Q: What is the target, and where does the binder sit?

A: It is a phosphopantetheinyl transferase from Eubacteriales. A 68-residue minibinder lies across helices and loops where aromatic side chains neighbour charged ones. All structures and outcomes here come from computation, not experiment.

Q: The target sequence is: MSTEYMINRCLESINRAYRFEFHVVDMREKDLNLLSVLSDRELEHLDTLKIEKNRIQWVSGRYSVKSALFKYKQDRGVMMDLSCIDVLKNDDSSPYIVQYPDLYVSITHSYPYCIGLVSDNKIGIDLERTSGQKESLIKHFYTLEEQQYLDVFKGKDDYWKQAMILWTRKEAISKLFKLGMRMSFNRLCTLKDTVEKDNYSICLKSFICGEFALSVAAAY

The starting binder is: MTREELKARLAEVMEKIARNEPLTEEDKEIVREAVKQGIVSIREVYMQAPEDNEQVVELIDELFKEME

Here is the predicted structure of the unmutated complex.
């Protein structure tokens, strides 16, 4: 069972309850005509990107969001030309759809995968590898309660799986609020499936998909 | 220093961090000011370093102590 298949199944298990549509892109697939869905503004931005990795992430991100948007609108009986849709970045780097300002968008990249979400509700997603992490991550960005939880797993195979579940929850919440740089992860405990923040109840759902931890956050 | 000048200096310092090059006290002050102004997060500074090293860990510890 491929990792891509697992990611799709996990997101399908919650997308109705969390009220989002999504699309997963494998950035290694060369047969995707990703450029055909780009608007003129998106192509102009692509031309400013000099590093191939950044170019692939830009195109894959736009494609994933536009595919999710297509599904969202198709479920409501609306057909659309995706090349007329602009998926751009705010000053805080959060993505948005110019033509649908009432829709919420979240994008995550973790090579080789890119995932885009579209929702009428505040939502965030994060996908991260469970290996290759710096040891000091835990002491800097986790609450003391989370560190104590993780101590149970020290020396066990699941230690970094558990750590990266918590990390992806923090990242998903950060994306949901579009606060990014201002959110103090070491003061945000994500052990529970519900977090209260800024007068919202944030529901969290997490998965292990092969080498990845995946989390979705939705506000109610 | 203007916000744009700070961003330009920060970009230079972030490249030094990525290459594990020594930071001067001026470099560290650029990072502190950029974090204070919300131009960069402590998380982004941390993630810029490819490995744990003493100067980055110490800088991160200091940045966290300045947050309330």
């Amino acid at each position: 069972m491929s990792t891509e298949y697992m990611i799709n199944r996990c997101l399908e298990s919650i997308n109705r309850a969390y009220r989002f549509e999504f699309h997963v892109v494998d950035m290694r697939e060369k047969d995707l005509n990703l450029l055909s869905v780009l608007s003129d503004r998106e192509l102009e931005h692509l031309d400013t990107l000099k590093i191939e990795k950044n170019r692939i992430q830009w195109v894959s991100g736009r494609y994933s969001v536009k595919s999710a948007l297509f599904k969202y609108k198709q479920d409501r009986g609306v057909m659309m030309d995706l090349s007329c849709i602009d998926v751009l970045k705010n000053d805080d780097s959060s993505p948005y759809i110019v033509q649908y300002p009432d829709l919420y968008v979240s994008i995550t990249h973790s090579y080789p995968y890119c995932i885009g979400l579209v929702s009428d509700n505040k939502i965030g997603i994060d996908l991260e590898r469970t290996s290759g992490q710096k040891e000091s991550l835990i002491k800097h960005f986790y609450t003391l309660e989370e560190q104590q939880y993780l101590d149970v797993f020290k020396g066990k195979d699941d230690y970094w799986k558990q750590a990266m579940i918590l990390w992806t929850r923090k990242e998903a919440i950060s994306k949901l609020f579009k606060l990014g740089m201002r959110m103090s992860f070491n003061r945000l405990c994500t052990l529970k499936d519900t977090v209260e923040k800024d007068n919202y109840s944030i529901c969290l759902k997490s998965f292990i998909c092969g080498e990845f931890a995946l989390s979705v956050a939705a506000a109610y | 220093m203007t916000r744009e000048e700070l961003k330009a200096r920060l970009a230079e310092v972030m490249e030094k961090i990525a290459r594990n090059e020594p930071l001067t006290e001026e470099d560290k002050e650029i990072v502190r000011e950029a974090v204070k102004q919300g131009i960069v997060s402590i998380r982004e500074v941390y993630m810029q370093a490819p490995e744990d090293n003493e100067q980055v860990v110490e800088l991160i510890d200091e940045l966290f102590k300045e947050m309330e």

How do they meet?

A: Binder R43 lies against target F141, W167 and F185 and forms a salt bridge with E171. Binder Y46 hydrogen-bonds to target K134, S136 and L137, while the binder's helix 4 covers target H140. This is our first working design.

Q: What happens with S41F and I60H?

A: The design ranks worse and has no reliable pose. Binder S41 adjoined target M181, and I60 met target H140. Extra bulk or lost hydrophobic contact could be responsible; neither edit is kept.

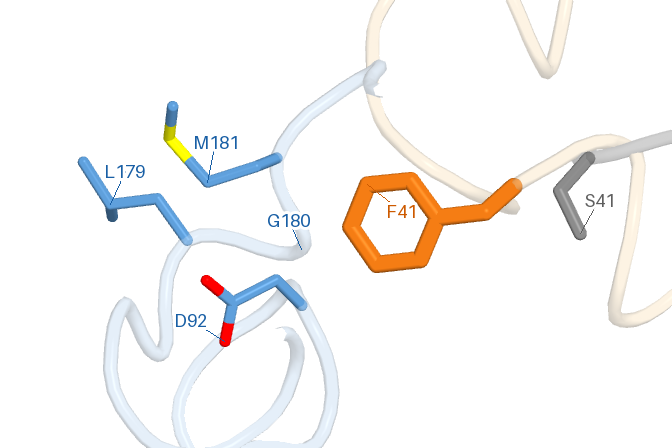
S41F near target G180 and M181, with the old side chain gray, the new one orange and target residues blue. Here and below, any dashes link polar atoms that lie close in one sampled model; the text counts only contacts that most of the models share.

Q: And D52E with Q55E?

A: A predicted gain, making this the working design. In the binder's loop, E52 keeps the hydrogen bonds to target S136 and adds one to the E135 backbone, plausibly through its longer reach. Position 55 has no stable contact either way, though its contribution cannot be excluded.

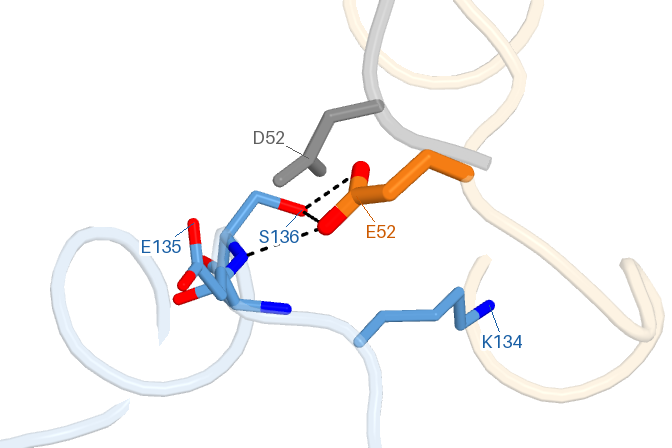
D52E beside target K134, E135 and S136.

Q: What about G38N and E52N?

A: It ranks worse, so both are dropped. Binder position 38 trades a backbone hydrogen bond to target R182 for simple contact. The shorter, neutral N52 loses its hold on target K134, E135 and S136.

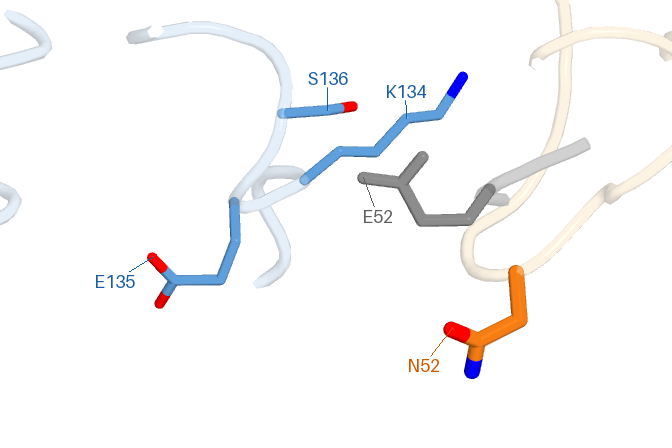
E52N with target K134, E135 and S136.

Q: How do E15T and V35D fare?

A: They bring a large predicted loss, with no dependable placement on the target. Binder E15, in helix 1, only grazed target I51, and V35, in helix 2, had no consistent partner. Those contacts do not explain the result.

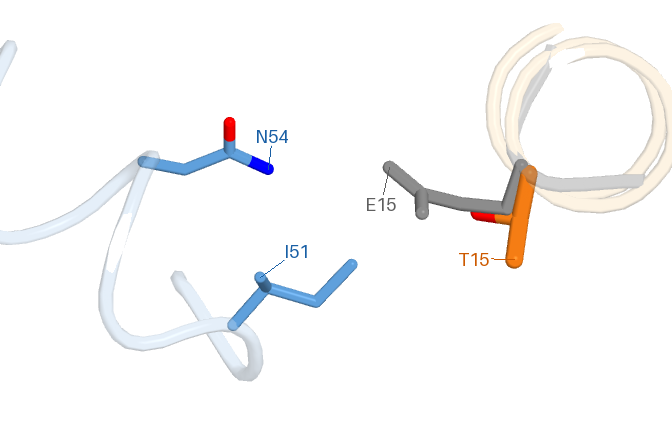
E15T, laid onto the earlier pose, near target I51 and N54.

Q: What does F64I do alone?

A: The ranking hardly moves, and F64 stays. On helix 4, isoleucine still meets target H140 but misses F141, suggesting that this particular aromatic contact is dispensable.

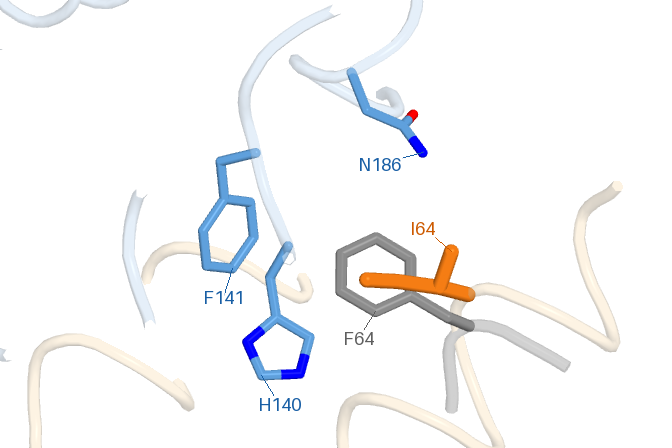
F64I near target H140, F141 and N186.

Q: And Y46L with E51Y?

A: This design ranks worse. On helix 3, leucine retains tyrosine's packing but loses the hydrogen bonds to target K134, S136 and L137. Binder position 51 just brushes target K134 either way. The missing hydroxyl is a likely cause, though other contacts also rearrange.

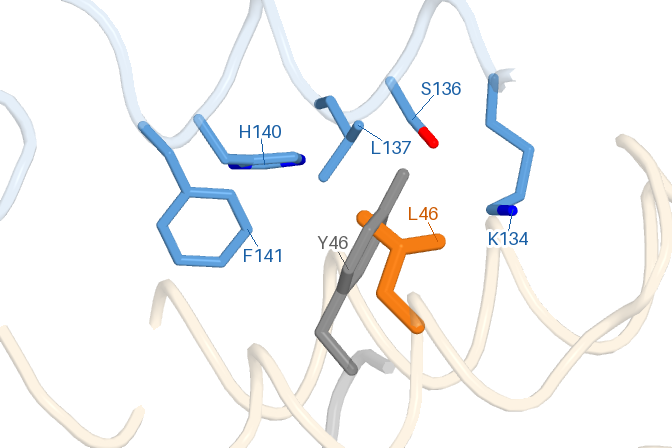
Y46L among target K134, S136, L137, H140 and F141.

Q: What comes of V56I and D61E?

A: It ranks better, and both helix 4 edits enter the working design. E61 keeps the hydrogen bond to target H140, rests against it and gains a salt bridge with target K139. Binder I60 also reaches target F141. Glutamate's length may help, while I56, lacking a regular partner, could act indirectly.

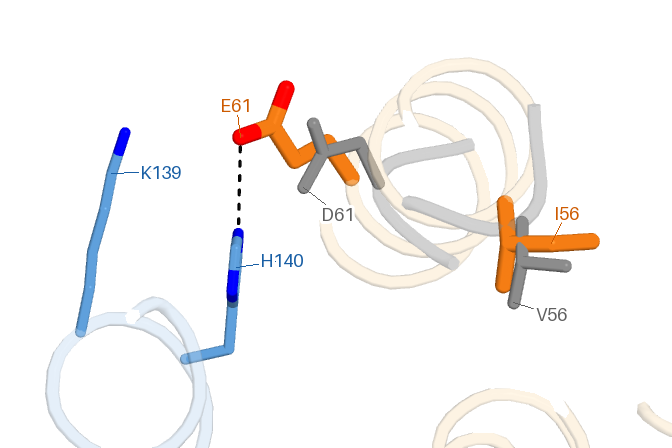
D61E and V56I with target K139 and H140.

Q: How about M47K and V57D?

A: The pair gives a predicted gain and is carried forward. Binder K47 preserves contact with target W167 and adds a salt bridge to E128, as suits a hydrocarbon chain with a positive tip. Where valine made only glancing contact, D57 bonds to target K139 and H140, while binder E61 loses those bonds. Either edit could drive the gain.

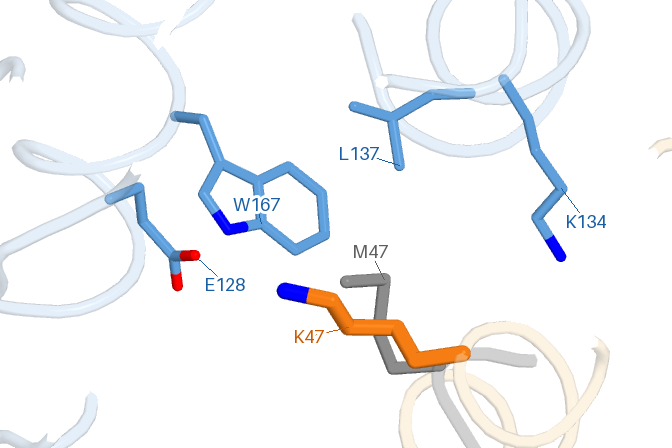
M47K near target E128, K134, L137 and W167.

Q: What follows from E51H and D57Q?

A: The design ranks far worse, and its pose shifts. Binder H51 hydrogen-bonds to the backbone of target G132, but Q57 leaves target K139 and H140 for K134. Binder Y46 also loses target S136. Removing the acidic groups may unsettle the arrangement.

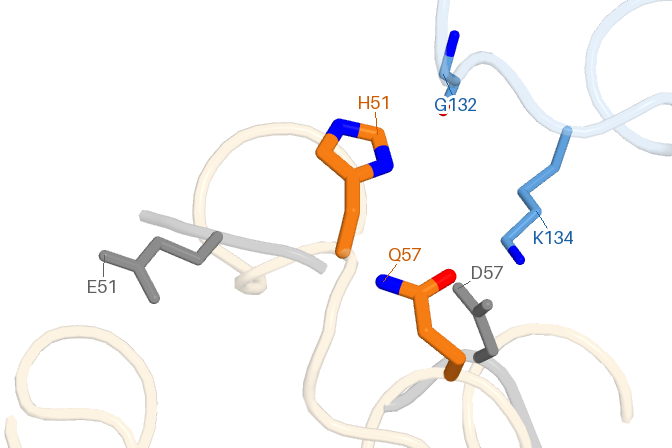
D57Q and E51H near target G132 and K134, with the old binder laid onto the new pose.

Q: And I42W by itself?

A: A large predicted loss. On helix 3, isoleucine sat against target F141, whereas tryptophan scarcely reaches it despite its size. The salt bridge from binder D57 to target K139 also disappears. The large ring probably fits poorly here.

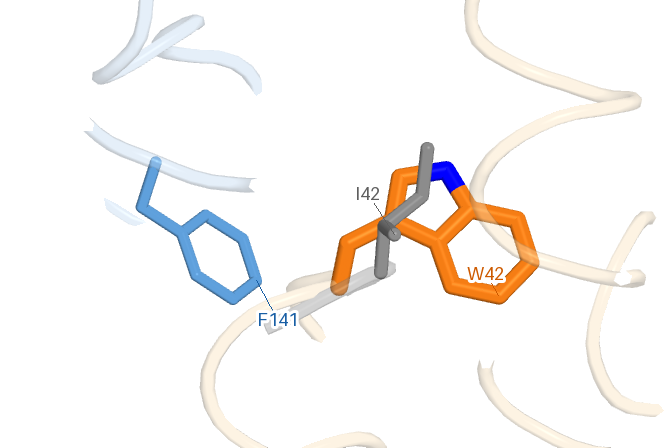
I42W beside target F141.

Q: What do K47E and E51D do?

A: Together they rank worse. Binder position 47 loses target E128 and W167 and puts a negative charge near target E171, where repulsion is likely. Position 51 remains marginal to the interface.

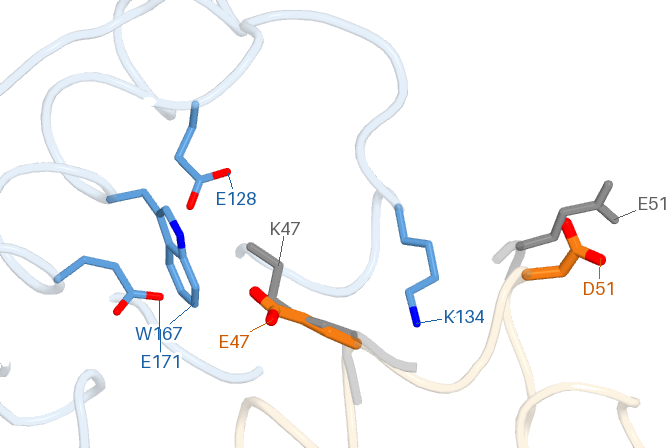
K47E and E51D with target E128, K134, W167 and E171.

Q: How does S41A fare?

A: It ranks better and joins the working design. By this stage the loop's serine has no persistent contact, while alanine nestles against target M181. A small nonpolar group seems to suit that methionine. Binder E61 also regains its hydrogen bond to target H140.

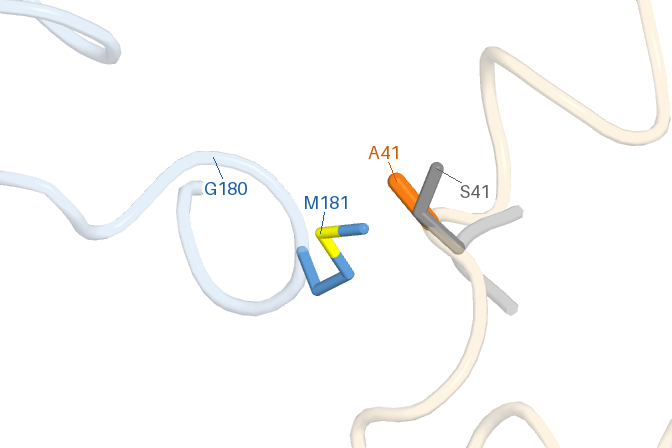
S41A beside target G180 and M181.

Q: What about I42R and A49Y?

A: That design ranks far worse. Binder R42 exchanges contact with target F141 for a hydrogen bond to S184, while position 49 keeps its backbone bond to target K134. As with tryptophan, weakened packing at 42 is a plausible cause, but the added tyrosine may matter too.

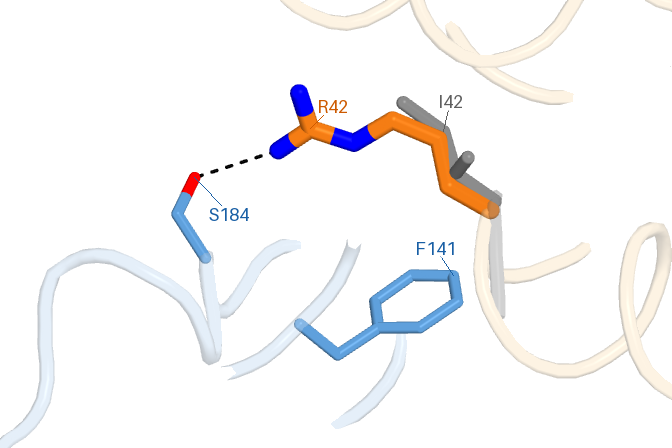
I42R with target F141 and S184.

Q: And R43V with A49D?

A: The predicted loss is large. Valine still touches target F141, W167 and F185, but cannot supply arginine's salt bridge to E171 or its hydrogen bonds to S174 and the G180 backbone. Binder D49 retains the backbone bond to target K134, so suspicion falls mainly on position 43.

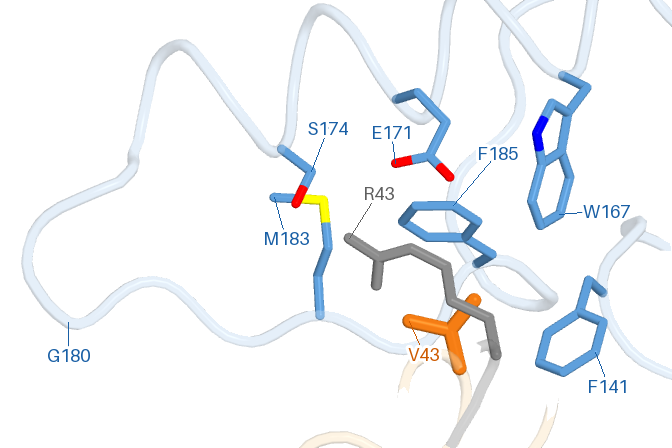
R43V among target F141, W167, E171, S174, G180 and F185.

Q: What happens with A41S and D57E?

A: It ranks worse. Serine loosens the contact with target M181. Binder E57 hydrogen-bonds to target S136 and H140 but no longer lies against the histidine, and binder E61 swaps target H140 for K139. Undoing the favorable alanine edit probably accounts for some of the loss.

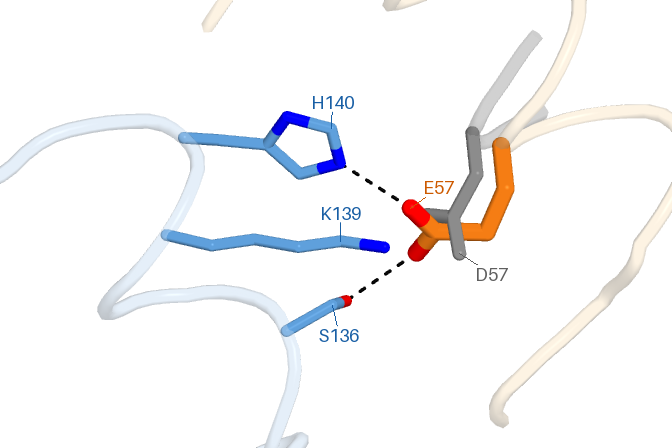
D57E near target S136, K139 and H140.

Q: And I60V?

A: The ranking is essentially unchanged, so I60 stays. Both side chains contact target H140 from helix 4, and isoleucine's extra carbon appears to add little.

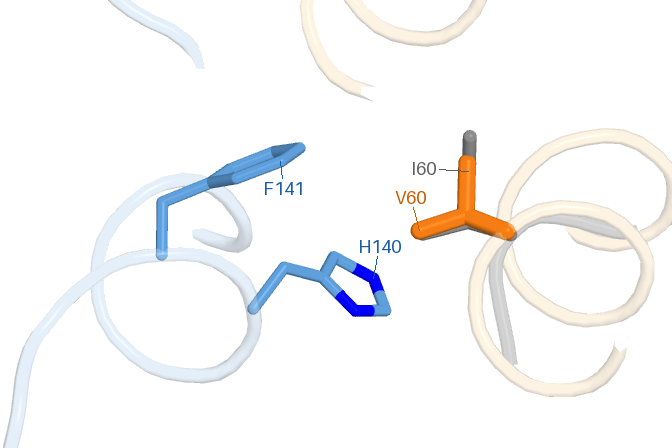
I60V beside target H140 and F141.

Q: How do R43P and K47R fare?

A: They give a predicted loss. Binder R47 keeps lysine's contacts with target E128 and W167. Proline, like valine, retains the aromatic neighbours but loses arginine's polar bonds, again suggesting that those bonds matter. Binder F64 also loses target H140.

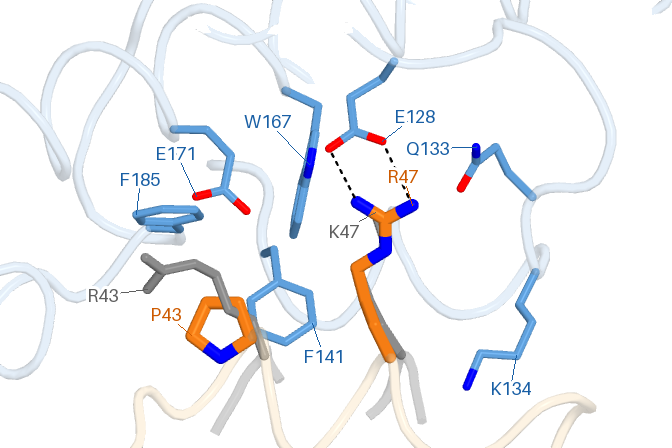
R43P and K47R with target E128, F141, W167, E171 and F185.

Q: Which design ranks best overall?

A: The one carrying S41A, M47K, D52E, Q55E, V56I, V57D and D61E. It ranks far better than the start, with a confidently predicted interface.

Its sequence is: MTREELKARLAEVMEKIARNEPLTEEDKEIVREAVKQGIVAIREVYKQAPEENEEIDELIEELFKEME

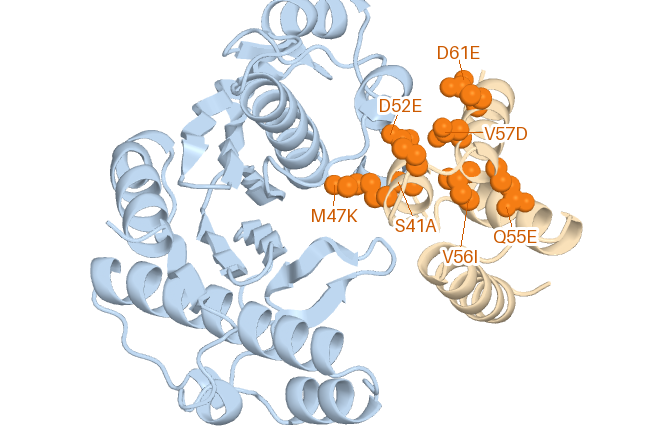
The final complex, with the target pale blue, the binder pale orange and side chains that differ from the start as orange spheres.

Q: What does this target want from a binder?

A: The predictions favor side chains that combine packing with polar bonds on helix 3. These are arginine at 43 for the target's aromatic cluster and E171, tyrosine at 46 for target S136 and L137, and a long, positive residue at 47 for target W167 and E128. Beside them, alanine at 41 suits target M181 and isoleucine at 42 suits target F141.

Further along the binder, they favor glutamate at 52 for the backbone of target E135 and S136, with aspartate at 57 and glutamate at 61 around target H140. Binder positions 60 and 64 tolerate somewhat smaller hydrophobic residues.

They argue against tryptophan or arginine at 42, an acid at 47, and replacements at 43 or 46 that keep the packing but give up the polar bonds. Most of these preferences are inferred from paired edits; those for alanine at 41 and against tryptophan at 42 rest on single edits.